The binder covers a mixed surface on an ester cyclase from the Terrabacteria group: several strands, a pocket lined with hydrophobic side chains and flanked by arginines, and a stretch rich in proline and phenylalanine toward the C-terminus. The binder has 68 residues, forming two helices and a tail.

Target sequence: MNLDYRVLAERWMRRVDEVGLLAAVDEIAAPSILVQTGMGPQDIMALRARFSEMAVAFPDSTVTLEDVMVDGPKVALVLDWQGTHLGPLRGFPPTGRAVKFDVVIMLQMNGFLVQRAGFYAEPFVAPVQLGIIPPFSETSHRGLA

Starting design: SIIKERKIKAKLTKKLYLKYIKEEIEKLKNDDDDDDDNEEEIKELEQLIEDVKIMYPFFYMGDDDWDS

Predicted complex (target, then binder):
């Protein structure tokens, strides 16, 4: 028996559109899901809190599924995320600026349910687009002006 | 893999931001011009360090153990 996680990922994106992100997550998360963070593994409540913060800051946000990579129970989703900074973000007032970045979500599946999830965006792409962090080139340290 | 590259780039980028900002602060402290513009720029750069620390974990939720 081989689950078609590519088809399931497309269904999950439609569920997000139909019922909203938080309700869609509740449909696919295993009861003991682990969400990987920079502060170590967290439970589903940490993920819901982050998504709530995102929704406040970017109430018009949308996500488009660009690719699915499957290796047994490991699934990587490549998503394009877009939104407009219309609400407060970690103490920063709304800038009105549009942001667009990709994120890779790694999932460990157990049947139809997600047992682990990790989120791998480039952390400064959006802050630079917002004007909160100045752009930074890897070549800026060449010592030439 | 794409995950491994993203992990390396995220951590390197954060380290480079912090290193560069700290180097600029040290240059301004070691400048023998004792004027208020340097002190204000140092304060702005110190705030930028805090902004980097705030923004990094908001957009990056990776796990070092996941894909090894």
């Amino acid at each position: 028996m081989n689950l078609d996680y590519r088809v399931l990922a497309e269904r999950w994106m439609r569920r997000v559109d139909e019922v909203g992100l938080l309700a869609a997550v509740d449909e696919i998360a295993a009861p003991s899901i682990l969400v990987q963070t920079g502060m170590g593994p967290q439970d589903i409540m940490a993920l819901r809190a982050r998504f709530s913060e995102m929704a406040v800051a970017f109430p018009d946000s949308t996500v488009t599924l660009e690719d699915v990579m499957v290796d047994g129970p490991k699934v990587a989703l490549v998503l394009d995320w877009q939104g407009t900074h219309l609400g407060p973000l970690r103490g920063f007032p709304p800038t009105g600026r549009a942001v667009k970045f990709d994120v890779v979500i790694m999932l460990q599946m157990n049947g139809f349910l997600v047992q682990r999830a990790g989120f791998y965006a480039e952390p400064f792409v959006a802050p630079v687009q917002l004007g909160i962090i100045p752009p930074f080139s890897e070549t800026s340290h060449r010592g030439l002006a | 893999s794409i995950i491994k590259e993203r992990k390396i780039k995220a951590k390197l980028t954060k380290k480079l931001y912090l290193k560069y900002i700290k180097e600029e602060i040290e240059k301004l402290k070691n400048d023998d011009d004792d004027d208020d513009d340097n002190e204000e720029e140092i304060k702005e750069l110190e705030q930028l360090i805090e902004d980097v620390k705030i923004m990094y974990p908001f957009f990056y939720m990776g796990d070092d153990d996941w894909d090894s």

All structures and outcomes here are computer predictions of how well the interface forms, and none is a measurement.

## Mutant 1: Y60M

Y60M, in the binder's tail, scores below the starting design. Methionine keeps the tyrosine's packing on target Y120 and P123 and adds a backbone hydrogen bond to G38. Contacts shift elsewhere too, and binder R6 loses its hydrogen bond to the target Y120 backbone. The flat ring may seat this region better than a flexible chain does.

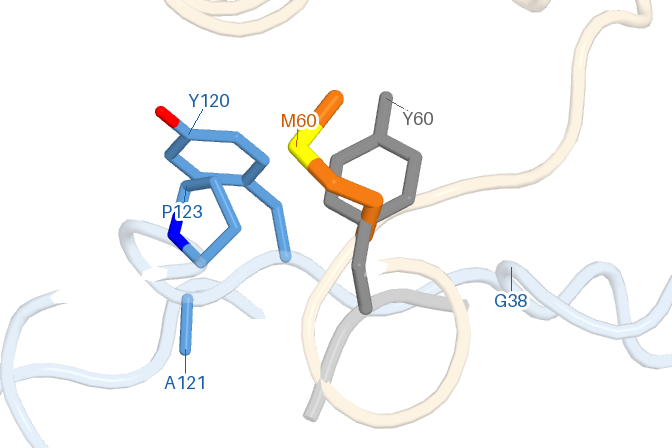
Y60M beside target G38, Y120, A121 and P123, with the old side chain in gray, the new in orange and target residues in blue. Only one of the repeated predictions is pictured each time, with dashes for its possible hydrogen bonds; some don't hold up in repeat predictions, and the text doesn't count them.

## Mutant 2: Y56E

Changing helix 2 with Y56E also lands below the start. The tyrosine rests on target P123 and F124, while the mutant has no reliably predicted placement. A charged carboxylate is probably a poor partner for these two nonpolar rings.

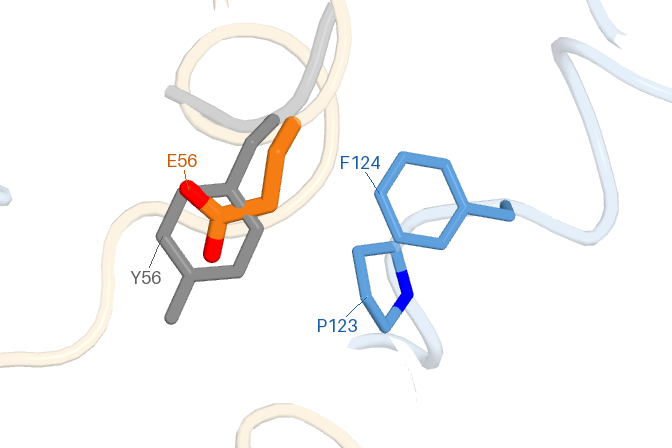
Y56E with target P123 and F124.

## Mutant 3: D63N

The tail mutation D63N scores below the starting design. The aspartate lies against target Q36 and forms a salt bridge with R116. Asparagine has a similar shape but no charge, which may explain the drop, though the mutant's docking is too uncertain to tell.

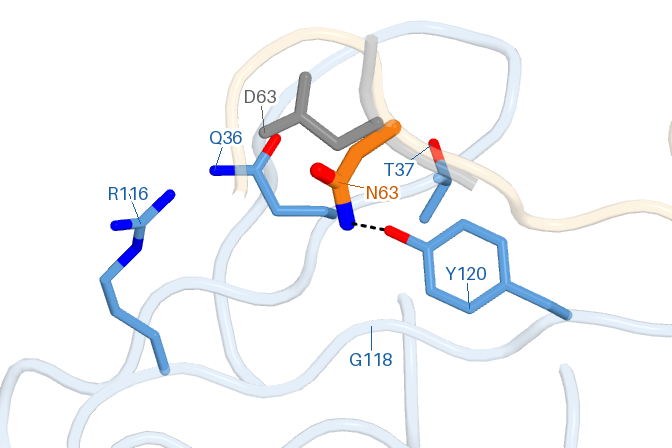
D63N near target Q36, R116 and Y120.

## Mutant 4: F58S

With F58S, late in helix 2, the design falls far below the start. The phenylalanine nestles among target R50, E53, M54, L89 and R90, and its backbone hydrogen-bonds to R50. No dependable complex emerges with serine, which is likely too small and polar to fill this pocket.

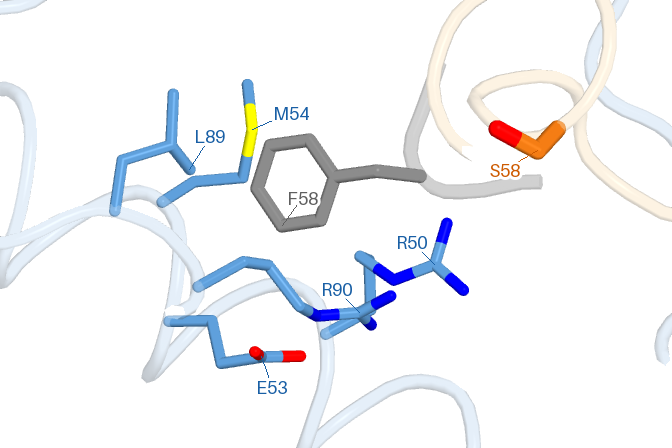
F58S laid onto the earlier design's pose, with target R50, E53, M54, L89 and R90.

## Mutant 5: K7L

K7L in helix 1 comes in below the starting design. The lysine lies against target Y120, and the leucine mutant's position is unresolved. Lysine's long, flexible chain may follow the ring better than a branched one, but this contact alone does not settle the cause.

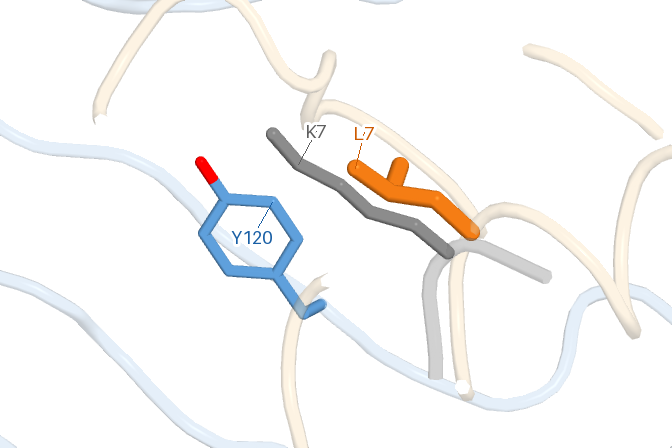
K7L next to target Y120.

## Mutant 6: A10R

A10R, one turn further along helix 1, scores below the start. Alanine sits against target P123, and with arginine the binder finds no convincing placement. A long, charged side chain probably crowds a spot where the helix approaches closely.

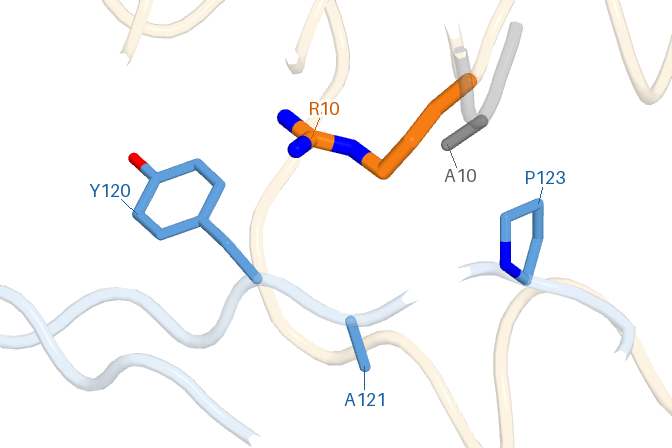
A10R with target Y120, A121 and P123.

## Mutant 7: Y56W

Y56W in helix 2 ends up below the starting design. Tryptophan could in principle take over the tyrosine's packing on target P123 and F124, yet the predicted complex becomes unreliable. Together with Y56E, this suggests that both size and chemistry matter here.

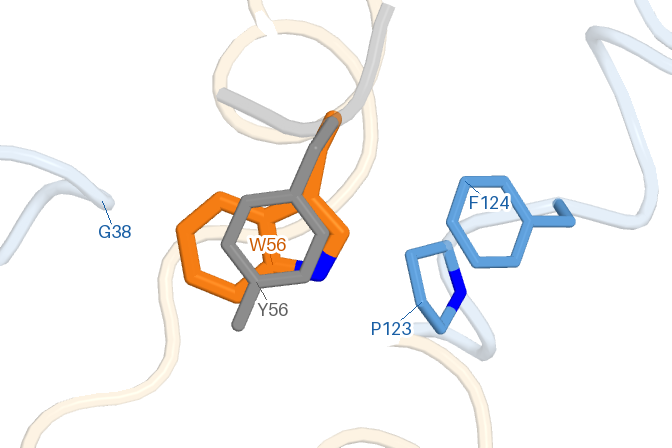
Y56W near target G38, P123 and F124.

## Mutant 8: I21F

I21F in helix 1 scores above the start and becomes the best design so far. Isoleucine makes no lasting contact with the target, whereas phenylalanine reaches P134. Aromatic rings pack well against proline, a plausible source of the gain. Binder D51 also picks up target I132, while binder Y20 leaves F136.

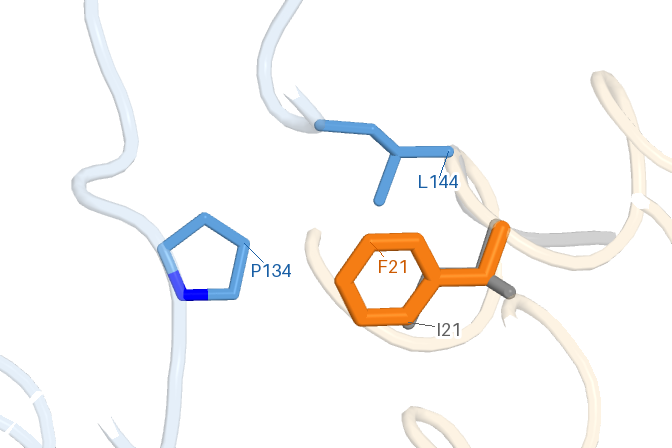
I21F with target P134 and L144.

## Mutant 9: F58K

F58K, made in helix 2 of the I21F design, scores far below it. The ring's packing in the target pocket around M54 and L89 gives way to an uncertain complex. Lysine is long but lacks a broad nonpolar face, and it would bring positive charge near target R50 and R90. Like serine, it points to a need for the ring.

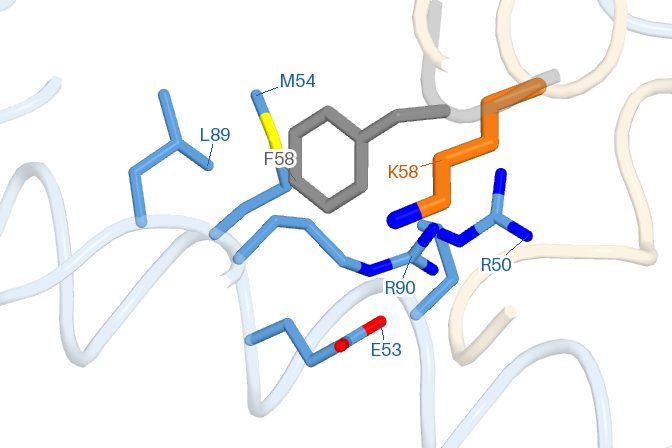
F58K laid onto the earlier design's pose, among target R50, E53, M54, L89 and R90.

## Mutant 10: F21L

F21L takes the design far below the best so far. Leucine loses the helix 1 contact with target P134. Binder Y17 also loses its packing on target F124 and its hydrogen bond to the F136 backbone. Neither leucine nor isoleucine holds the proline, so reach and ring shape seem to matter more than hydrophobicity alone.

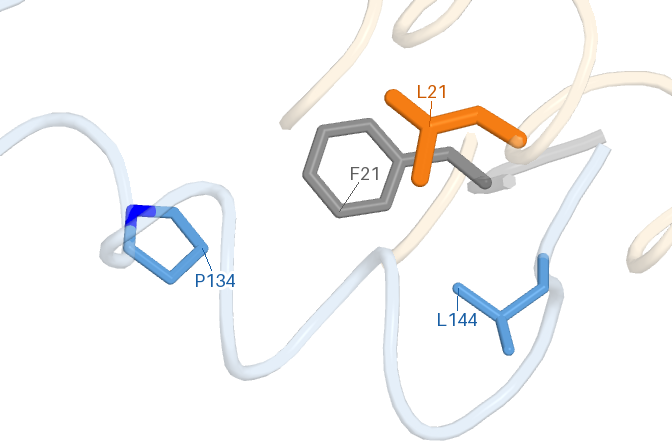
F21L with target P134 and L144.

## Mutant 11: D65V

In the tail, D65V scores below the I21F design. Aspartate only grazes target R116; valine packs against Q36, M106, R116, A117 and G118, and its backbone hydrogen-bonds to R116. However, binder K9 loses its salt bridge with target E122, and binder R6 its hydrogen bond to Y120. The tail may gain its grip at the expense of helix 1.

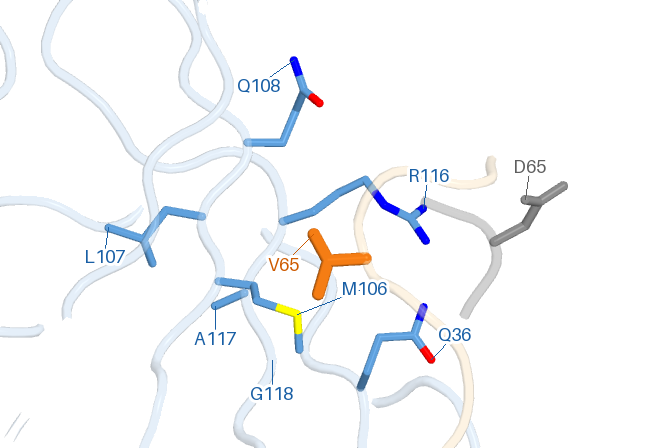
D65V with the old binder laid onto the new pose, near target Q36, M106, R116, A117 and G118.

## Mutant 12: D64L

The neighboring mutation D64L also comes out below the best design so far. Aspartate just brushes target Q36, while leucine settles on M106 and R116. The salt bridge from binder K9 to target E122 again disappears, and binder M61 leaves T37. Added hydrophobic packing in the tail apparently does not repay these losses.

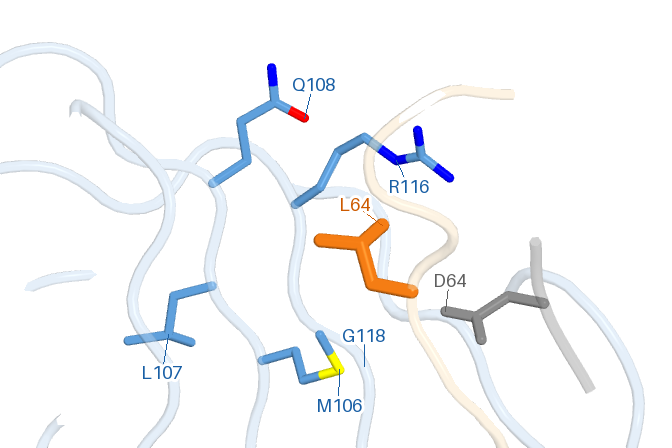
D64L with the old binder laid onto the new pose, near target M106 and R116.

## Mutant 13: P57E

P57E, late in helix 2, scores above the I21F design and is carried forward. Glutamate keeps the backbone hydrogen bond to target R50 and adds salt bridges to R50 and R90, likely helping by matching the pocket's positive rim. Binder F59 gains target L89. In the tail, G62 gains a backbone hydrogen bond to target G38 as M61 loses one to F119.

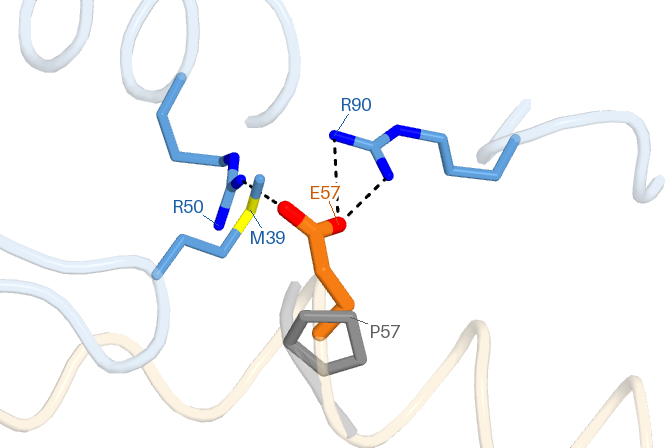
P57E with target M39, R50 and R90.

## Mutant 14: Y20A

Y20A in helix 1 scores about level with the I21F+P57E design, which stays the best so far. Tyrosine touches target T139, and alanine makes no regular contact. Losing a whole ring with so little effect suggests that this contact is peripheral.

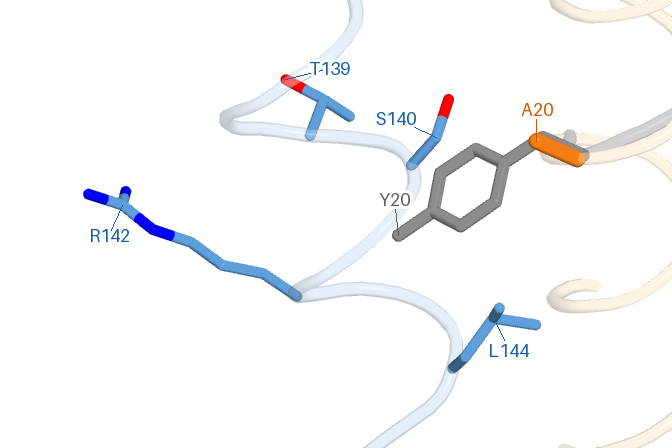
Y20A near target T139, S140, R142 and L144.

## Mutant 15: E24W

E24W, further along helix 1, leaves the score essentially unchanged and is not kept. Glutamate has no persistent partner on the target, while tryptophan lies against R142. Such rings can pair well with arginine, but this one, near the target's C-terminus, may be too exposed to add much.

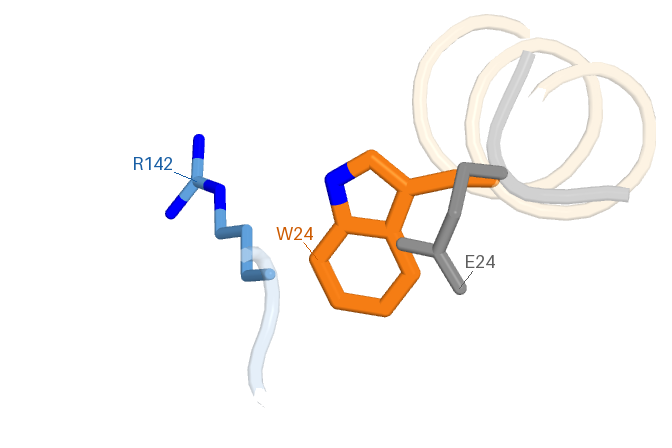
E24W beside target R142.

## Mutant 16: L16I

L16I in helix 1 scores on a par with the best design so far, so leucine stays. Both isomers pack on target F136, which seems to accept either branching pattern.

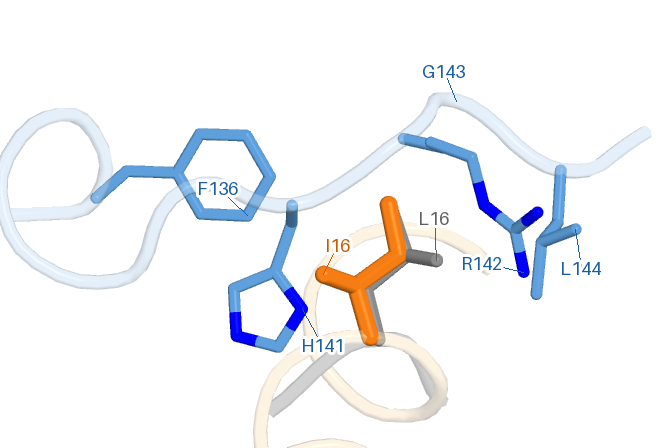
L16I near target F136, H141 and L144.

## Mutant 17: W66G

The tail mutation W66G scores above I21F+P57E and becomes the best design so far. Tryptophan packs against target Q36, M106, L107, Q108, R116 and A117; glycine keeps none of these contacts. The contacts do not explain the gain. Possibly the bulky anchor strains the tail, and glycine lets it relax.

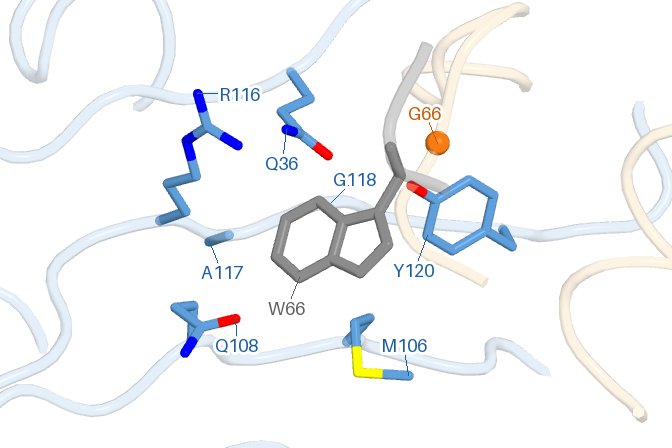
W66G with target Q36, M106, Q108, R116 and A117.

## Mutant 18: Y56H

Y56H in helix 2 roughly ties with the best design so far, and tyrosine is retained. Histidine preserves the packing on target P123 and F124, although binder Y20 loses a contact with R142. Given the glutamate and tryptophan results on the starting design, this site appears to prefer a single aromatic ring.

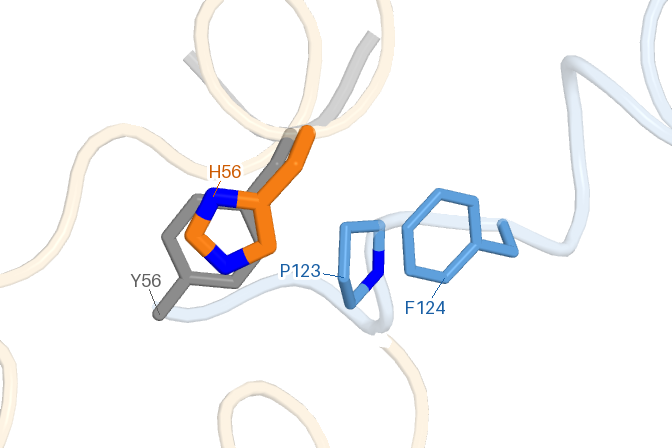
Y56H with target P123 and F124.

## What the target wants

The best design overall is I21F+P57E+W66G. It scores far above the start, and its interface is predicted with confidence.

Final design: SIIKERKIKAKLTKKLYLKYFKEEIEKLKNDDDDDDDNEEEIKELEQLIEDVKIMYEFFYMGDDDGDS

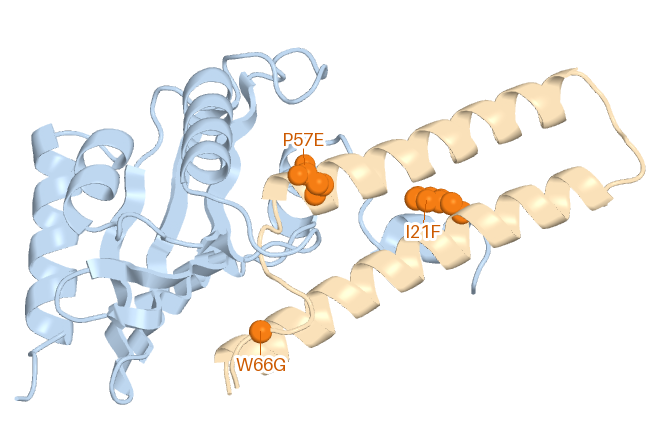
The final complex, with the target in pale blue, the binder in pale orange and side chains that differ from the start as orange spheres.

The predictions favor two aromatic anchors on the binder: F58 in the target pocket formed by R50, E53, M54, L89 and R90, and F21 against target P134. The replacements tried for these rings bring the largest drops. Beside F58, a glutamate at 57 suits the target's two arginines.

Along target Y120 to F124, the predictions favor a single ring at binder position 56, tyrosine over methionine at 60, lysine over leucine at 7 and a small residue at 10. Binder R6 and K9 supply polar links to target Y120 and E122, and mutants that lose either score lower. Binder Y17, M55 and F59 pack extensively on the target's hydrophobic surface, though no mutation tests them directly. Positions 16, 20 and 24 tolerate the changes tried.

In the tail, aspartate is favored over asparagine at 63, although in the final model it hydrogen-bonds to target Y120 in place of the R116 salt bridge. The predictions argue against hydrophobic side chains at 64 and 65 and against tryptophan at 66: extra contacts with these target strands do not translate into better predicted binding.